# Mutating a minibinder against a BrnT family toxin

A tyrosine on an accessible β-strand marked this site on the target, a BrnT family toxin from Archaeoglobaceae, offering a binder both a backbone to pair with and a ring to lean against. All structures and binding outcomes here were computed, and none was checked by experiment.

Target sequence: MHYWEEIELIYDDETLNHIVKHNVTIEEVIHVLKHSKKIATKLKEDCYAIIGEYYGRCLALILTREKGNRFILRTARDCNEREKRRYRGKYRK

Starting minibinder, 65 residues: MVTVRGDASEALRRQAREAVREVLEEDPDVDIVVEFSELNSGRPGFYLNIRKGNRYVVPTYHYQQ

The predicted pose of the binder on its target:
């Protein structure tokens, strides 16, 4: 479904400092959420991994649900090889 | 402070200004970045990145009406 681009995303300066360590910008994260095709995996209660792309760069976002459609960005990183295969296999890239 | 990024038609810019006005009426102390962008389908729109202190909120995407 298209619900991930309809969420309200929350983050803070600490989150920004975390994703910089993975060489990921908040603009890339927002692009994945708002504009990319995505695969979502529930990691545990209220915790999700979102796999998408920013101009060919496969990214994995970790979100936790605060309530309703409001989610907190915890971190973001490059996809591992399994995540890349899963994403590209589904969307035939 | 309100910062605008990206290109948009005047109609879309007007729509974004109205959205910004509503946010500021609710809380005049936020900083807002307006990002104009197109979906992969080519449908124009924008999102707001709203900062208060060290916390940021990005609401749902706004499609051009």
């Amino acid at each position: 479904m298209h619900y991930w681009e309809e969420i309200e995303l929350i983050y803070d300066d600490e989150t920004l400092n975390h994703i910089v360590k993975h060489n990921v910008t908040i603009e890339e994260v927002i692009h994945v959420l708002k504009h990319s095709k995505k695969i979502a995996t529930k990691l545990k209660e209220d915790c999700y991994a979102i796999i998408g792309e920013y101009y060919g760069r496969c990214l994995a976002l970790i979100l936790t649900r605060e309530k309703g459609n409001r989610f907190i960005l915890r971190t973001a990183r490059d996809c591992n090889e399994r995540e890349k295969r899963r994403y590209r296999g589904k969307y035939r890239k | 402070m309100v910062t605008v990024r990206g290109d948009a038609s005047e109609a879309l810019r007007r729509q974004a200004r109205e959205a910004v006005r509503e946010v500021l009426e609710e809380d005049p102390d936020v900083d807002i970045v307006v990002e104009f962008s197109e979906l992969n389908s080519g449908r124009p729109g924008f999102y707001l990145n709203i900062r208060k202190g060290n916390r940021y909120v990005v609401p749902t995407y706004h499609y051009q009406q």

In the starting model, the binder's fourth strand ran alongside the target's strand, with binder Asn54, Tyr56 and Val58 making backbone hydrogen bonds to target Asp13, Tyr11 and Leu9, respectively. Other binder residues met a helix carrying target Ile30, Lys34 and His35. Each mutant was made from, and compared with, the best design so far.

## S37V

Predicted binding deteriorated sharply after S37V. Ser37, on the binder's second strand, had hydrogen-bonded to target His35. The mutant could not be placed reliably, but valine lacks a hydroxyl, so losing that bond was a plausible cause.

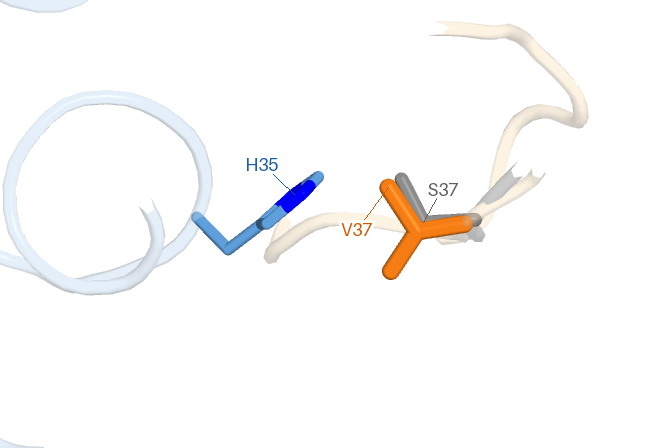
S37V overlaid on the earlier pose near target His35, with the old side chain gray, the new one orange and the target blue. Here and below, any dashes link polar atoms that lie close in one sampled model; the text goes by what most predictions agree on, which may be fewer bonds.

## L39Y+Y47F

Introducing L39Y+Y47F greatly loosened the modelled grip. Binder Leu39, on the second strand, had only grazed target Lys34 and His35, while third-strand Tyr47 had rested on target Ile30. With no dependable pose, the added bulk at one position could not be separated from the lost hydroxyl at the other.

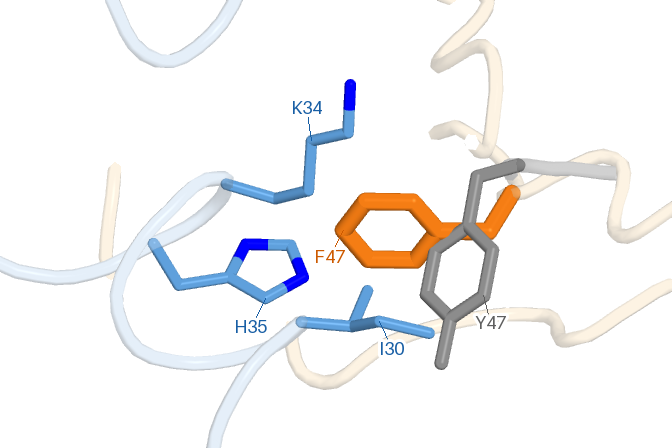
Y47F overlaid on the earlier pose, with target Ile30, Lys34 and His35.

## P59G

Following P59G, the target was predicted to be bound far less well. The backbone of binder Pro59, in the fourth strand, had hydrogen-bonded to target Lys34. Glycine may have made this strand too flexible, though no trustworthy complex emerged to show it.

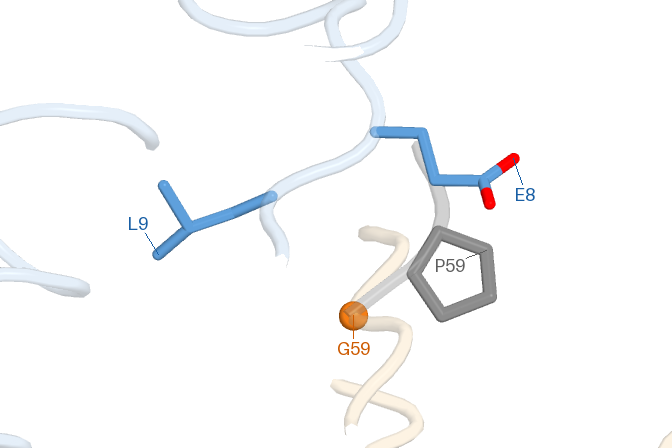
P59G overlaid on the earlier pose, with target Glu8 and Leu9.

## R51Y

The computed interface after R51Y was much less stable. Arg51, on the binder's third strand, had merely brushed target Asp13. So faint a contact did not explain the loss, and the mutant's placement was uncertain.

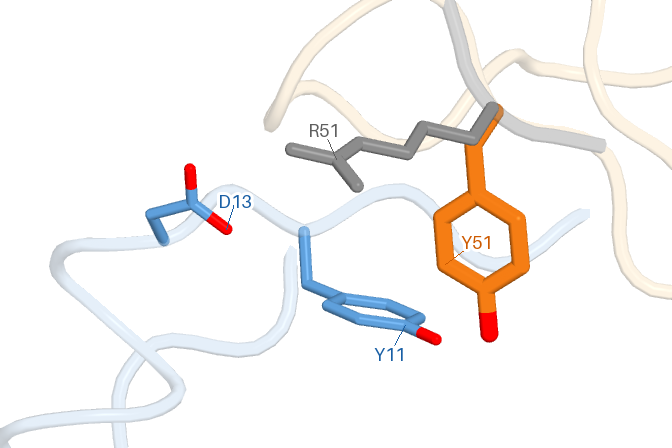
R51Y overlaid on the earlier pose, with target Tyr11 and Asp13.

## N54V+T60L

Predicted binding fell steeply after N54V+T60L. Binder loop residue Asn54 had lain against target Asp13 and paired with its backbone, and fourth-strand Thr60 had touched target Glu6. Hydrophobic replacements may have suited these acidic neighbours poorly, but the pose was unresolved and neither mutation was isolated.

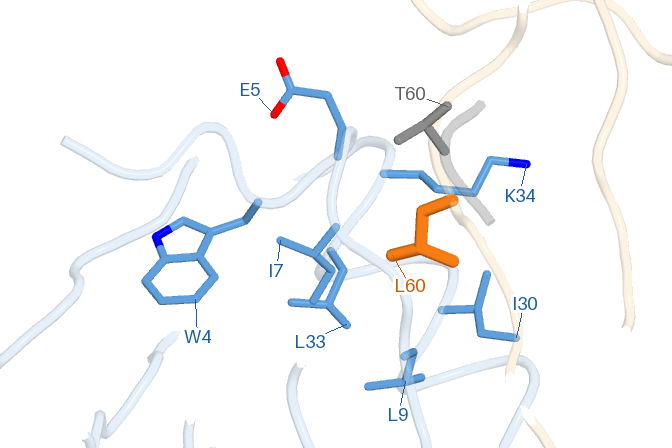
T60L with target Trp4, Glu5, Ile7 and Lys34.

## Y61E

Y61E left the binder with a far weaker predicted hold. Its fourth-strand Tyr61 had packed against target His35. Glutamate exchanged a broad ring for a negative charge, probably giving up that packing, although its own contacts could not be established.

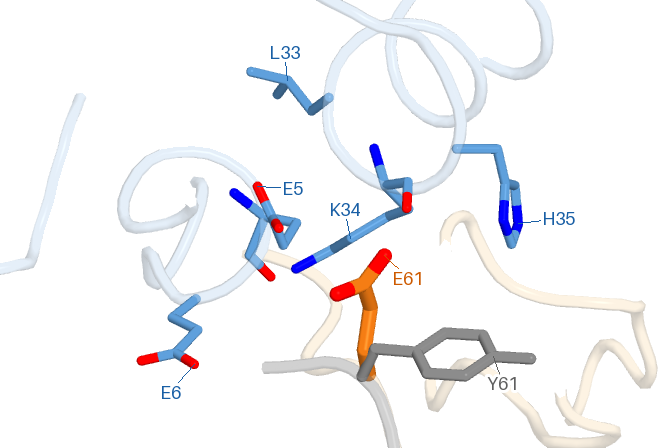
Y61E overlaid on the earlier pose, with target Glu5, Glu6, Lys34 and His35.

## V58Y+P59S

With V58Y+P59S, the target was expected to be bound much more weakly. The backbones of binder Val58 and Pro59 had bonded to target Leu9 and Lys34, respectively. Changing both neighbours may have disturbed the strand pairing, but no clear binding mode remained to inspect.

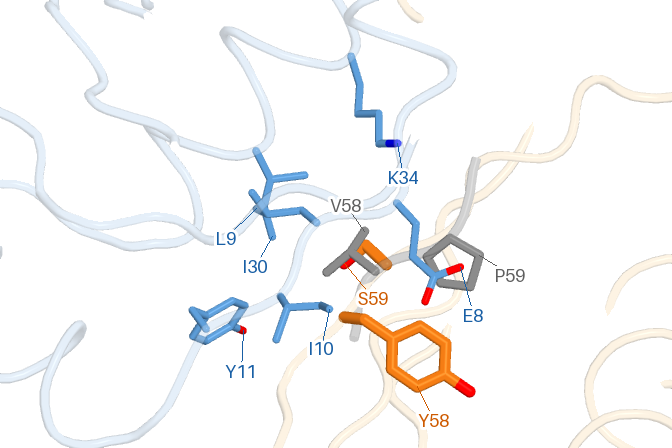
V58Y+P59S overlaid on the earlier pose, with target Glu8, Leu9, Ile30 and Lys34.

## L39Y+T60I

The modelled interface was far less stable after L39Y+T60I. Binder Leu39 had sat at the fringe of target Lys34 and His35, and Thr60 against target Glu6. Both side chains grew, and this poorly defined complex alone could not show which mattered.

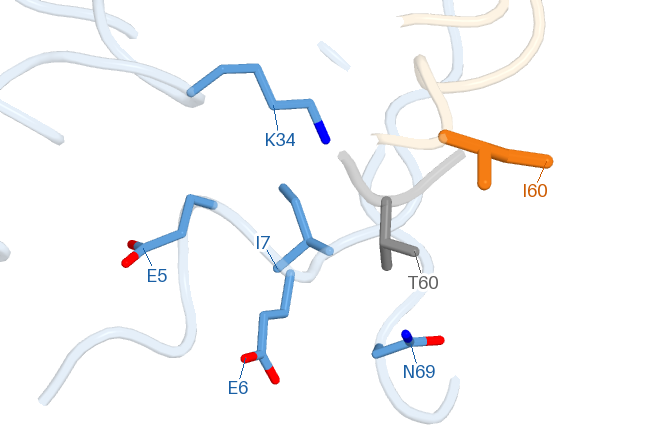
T60I overlaid on the earlier pose, with target Glu5, Glu6, Ile7 and Lys34.

## R5H+Y56T

Computed binding deteriorated severely after R5H+Y56T, leaving no credible pose. Arg5, on the binder's first strand, had formed a salt bridge with target Glu27. Binder Tyr56 had covered target Tyr11, Asp12 and Leu16 and hydrogen-bonded to Asp13. Either shorter replacement could have fallen short of its partners.

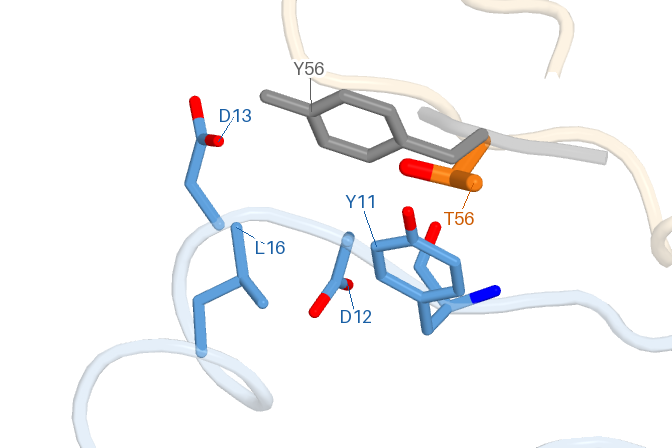
Y56T overlaid on the earlier pose, with target Tyr11, Asp12, Asp13 and Leu16.

## T60I

T60I alone greatly loosened the predicted grip, so it could account for the L39Y+T60I result. The mutant's contacts were indeterminate. Isoleucine keeps threonine's branching but is larger and has no hydroxyl, suggesting that the space beside target Glu6 favored a small polar group.

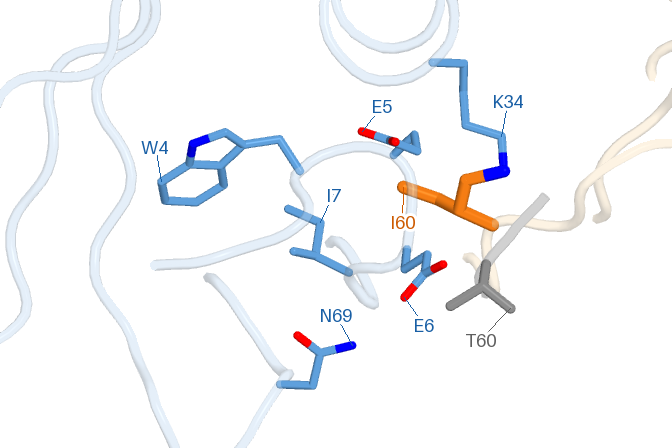
T60I with target Trp4, Glu5, Glu6, Ile7 and Lys34.

## Y56K

Following Y56K, much poorer binding was predicted, with no settled placement. Lysine could in principle keep the backbone pairing with target Tyr11, but a thin, charged chain probably could not replace the binder's ring across target Tyr11 and Leu16.

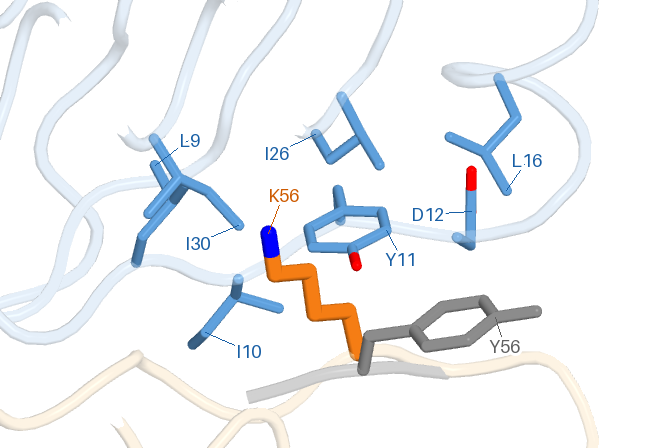
Y56K overlaid on the earlier pose, with target Tyr11, Asp12 and Leu16.

## R5M

The interface after R5M was predicted to be far less stable. Methionine is long but neutral and cannot reproduce binder Arg5's salt bridge to target Glu27. That pointed to a role for the charge, although the new geometry was unreliable.

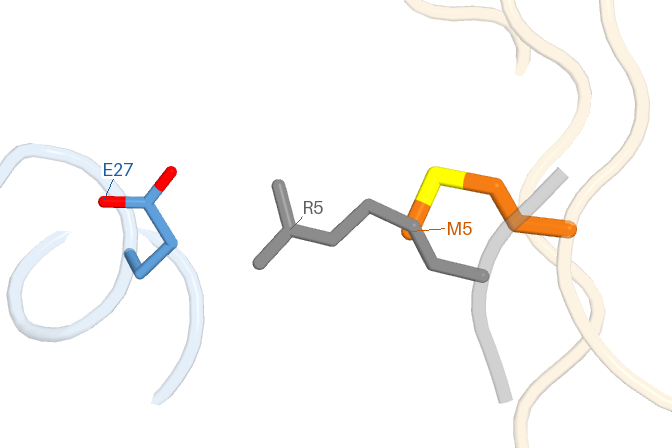
R5M with target Glu27.

## E38N+R55M

Modelled binding dropped heavily after E38N+R55M. Binder Glu38, on the second strand, had skimmed target His35, and fourth-strand Arg55 had lain on target Ile10. Two charges were removed, but neither these contacts nor the doubtful new pose explained the drop. The starting sequence remained the best design so far.

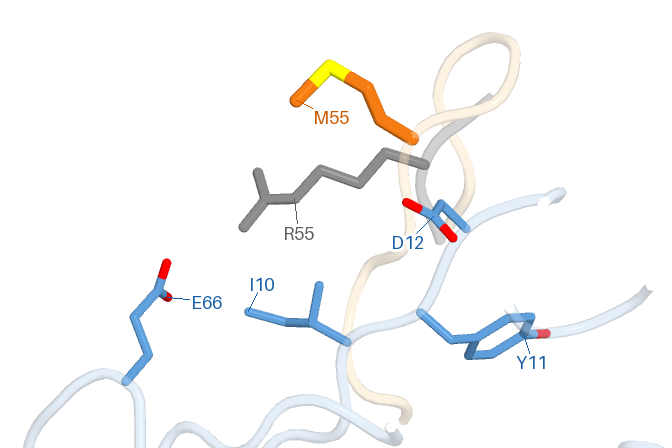
R55M overlaid on the earlier pose, with target Ile10, Tyr11, Asp12 and Glu66.

## P59K

Introducing P59K greatly tightened the predicted grip. Binder position 59 exchanged its backbone bond to target Lys34 for packing against target Glu8. Lysine fits a strand more readily than proline and brings positive charge to an acidic stretch, and either property may have helped.

The surrounding contacts shifted too. Binder Leu39 now reached target Glu5, binder Tyr47 met target Lys34, and binder Asn40 moved its hydrogen bond from the backbone of target His35 to that of Lys34. Binder Val57 and Thr60 lost their packing on target Glu8 and Glu6, respectively. P59K was carried forward.

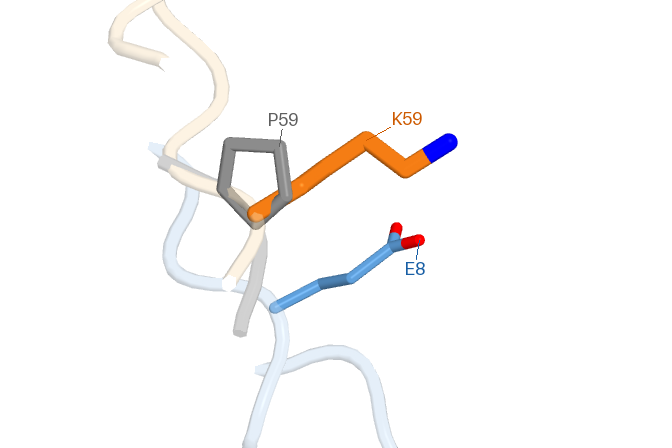
P59K with target Glu8.

## N40Q+H62Y

Following N40Q+H62Y, the target was predicted to be bound better than by the P59K design. In the binder's loop, Gln40 kept asparagine's backbone pairing with target Lys34 and its packing against His35 and Ser36, adding contact with Lys37 and a backbone hydrogen bond to Glu5.

On the fourth strand, binder His62 had rested on target Glu6, whereas Tyr62 packed against and hydrogen-bonded to both Glu5 and Glu6. Binder Arg43 also gained a salt bridge to target Glu6. Longer reach at either mutated position could explain the gain, and both mutations were kept.

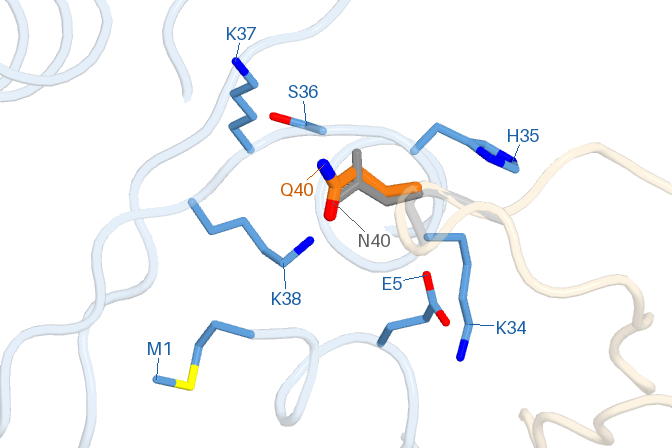
N40Q with target Glu5, Lys34, His35, Ser36 and Lys37.

## Q40K

The computed interface after Q40K was less stable than that of the best design so far. Binder Lys40 retained glutamine's contacts, but binder Leu39 lost its packing against target Glu5, as did binder Ser41 against target His2. A positive charge near target Lys34 and Lys37 may have nudged the loop. Gln40 stayed.

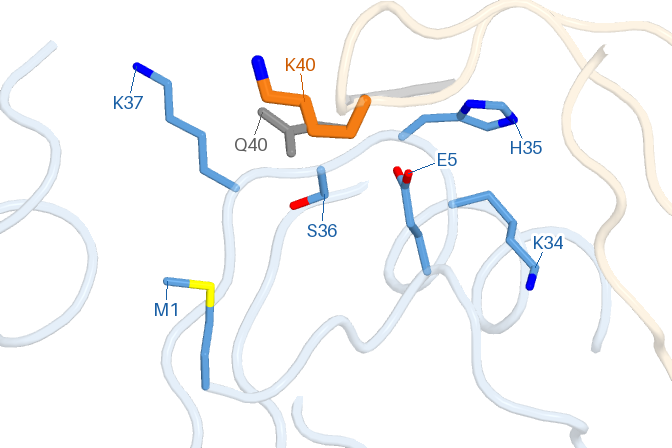
Q40K with target Glu5, Lys34, His35, Ser36 and Lys37.

## L39Y+V57A

Predicted binding improved after L39Y+V57A. Where binder Leu39 had packed against target Glu5, the larger Tyr39 spanned Glu5 and Lys34. Fourth-strand Ala57, like the valine before it, scarcely met target Glu8, Leu9 and Ile10. Binder Thr60 regained its contact with target Glu6 and hydrogen-bonded to the backbone of Ile7.

The ring's wider coverage was a plausible contributor, but neither mutation was tested alone. L39Y had earlier fared badly with other partners in the starting sequence, so context probably mattered. Both mutations were kept.

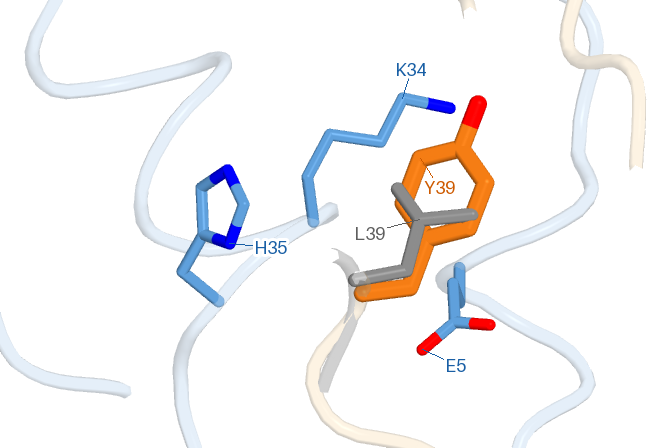
L39Y with target Glu5, Lys34 and His35.

## L39Y+N40Q+V57A+P59K+H62Y

The best design overall combined these five mutations. Its interface was confidently modelled, and its predicted binding was far better than at the start.

Final sequence: MVTVRGDASEALRRQAREAVREVLEEDPDVDIVVEFSEYQSGRPGFYLNIRKGNRYAVKTYYYQQ

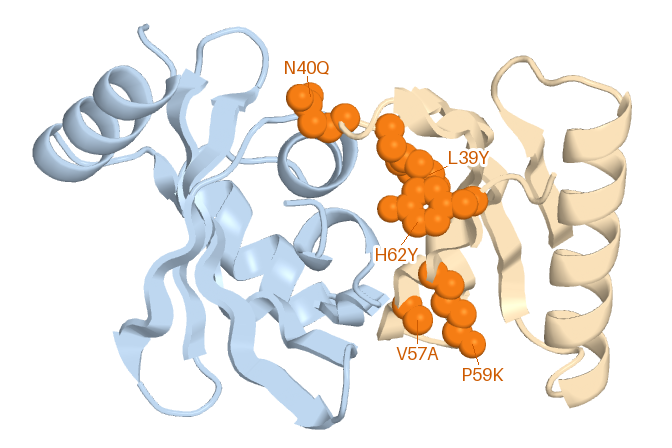
The whole final complex, with the target pale blue, the binder pale orange and side chains that differ from the start as orange spheres.

## What this target wanted from a binder

The predictions favored a binder strand paired with target Leu9, Tyr11 and Asp13 through binder positions 58, 56 and 54, with an aromatic ring at 56 covering target Tyr11 and Leu16. They also favored a positive charge at binder position 5 for target Glu27, and a small hydrogen-bonding side chain at 37 for target His35.

Along the target's acidic Glu5, Glu6 and Glu8, the preferred binder offered lysine at 59, the only mutation to help on its own, and a small hydroxyl-bearing residue at 60. Binder Tyr62 added hydrogen bonds there, while Tyr39 and neutral Gln40 bridged from target Glu5 to the region around Lys34, though each of these three arrived as part of a pair.

On the binder, the predictions disfavored hydrophobic replacements for Arg5, Ser37 or Thr60, glycine at 59, lysine at 40 or 56, glutamate at 61 and tyrosine at 51. Apart from Q40K, these mutations were examined only in the starting design, so their cost in the final one remained unknown.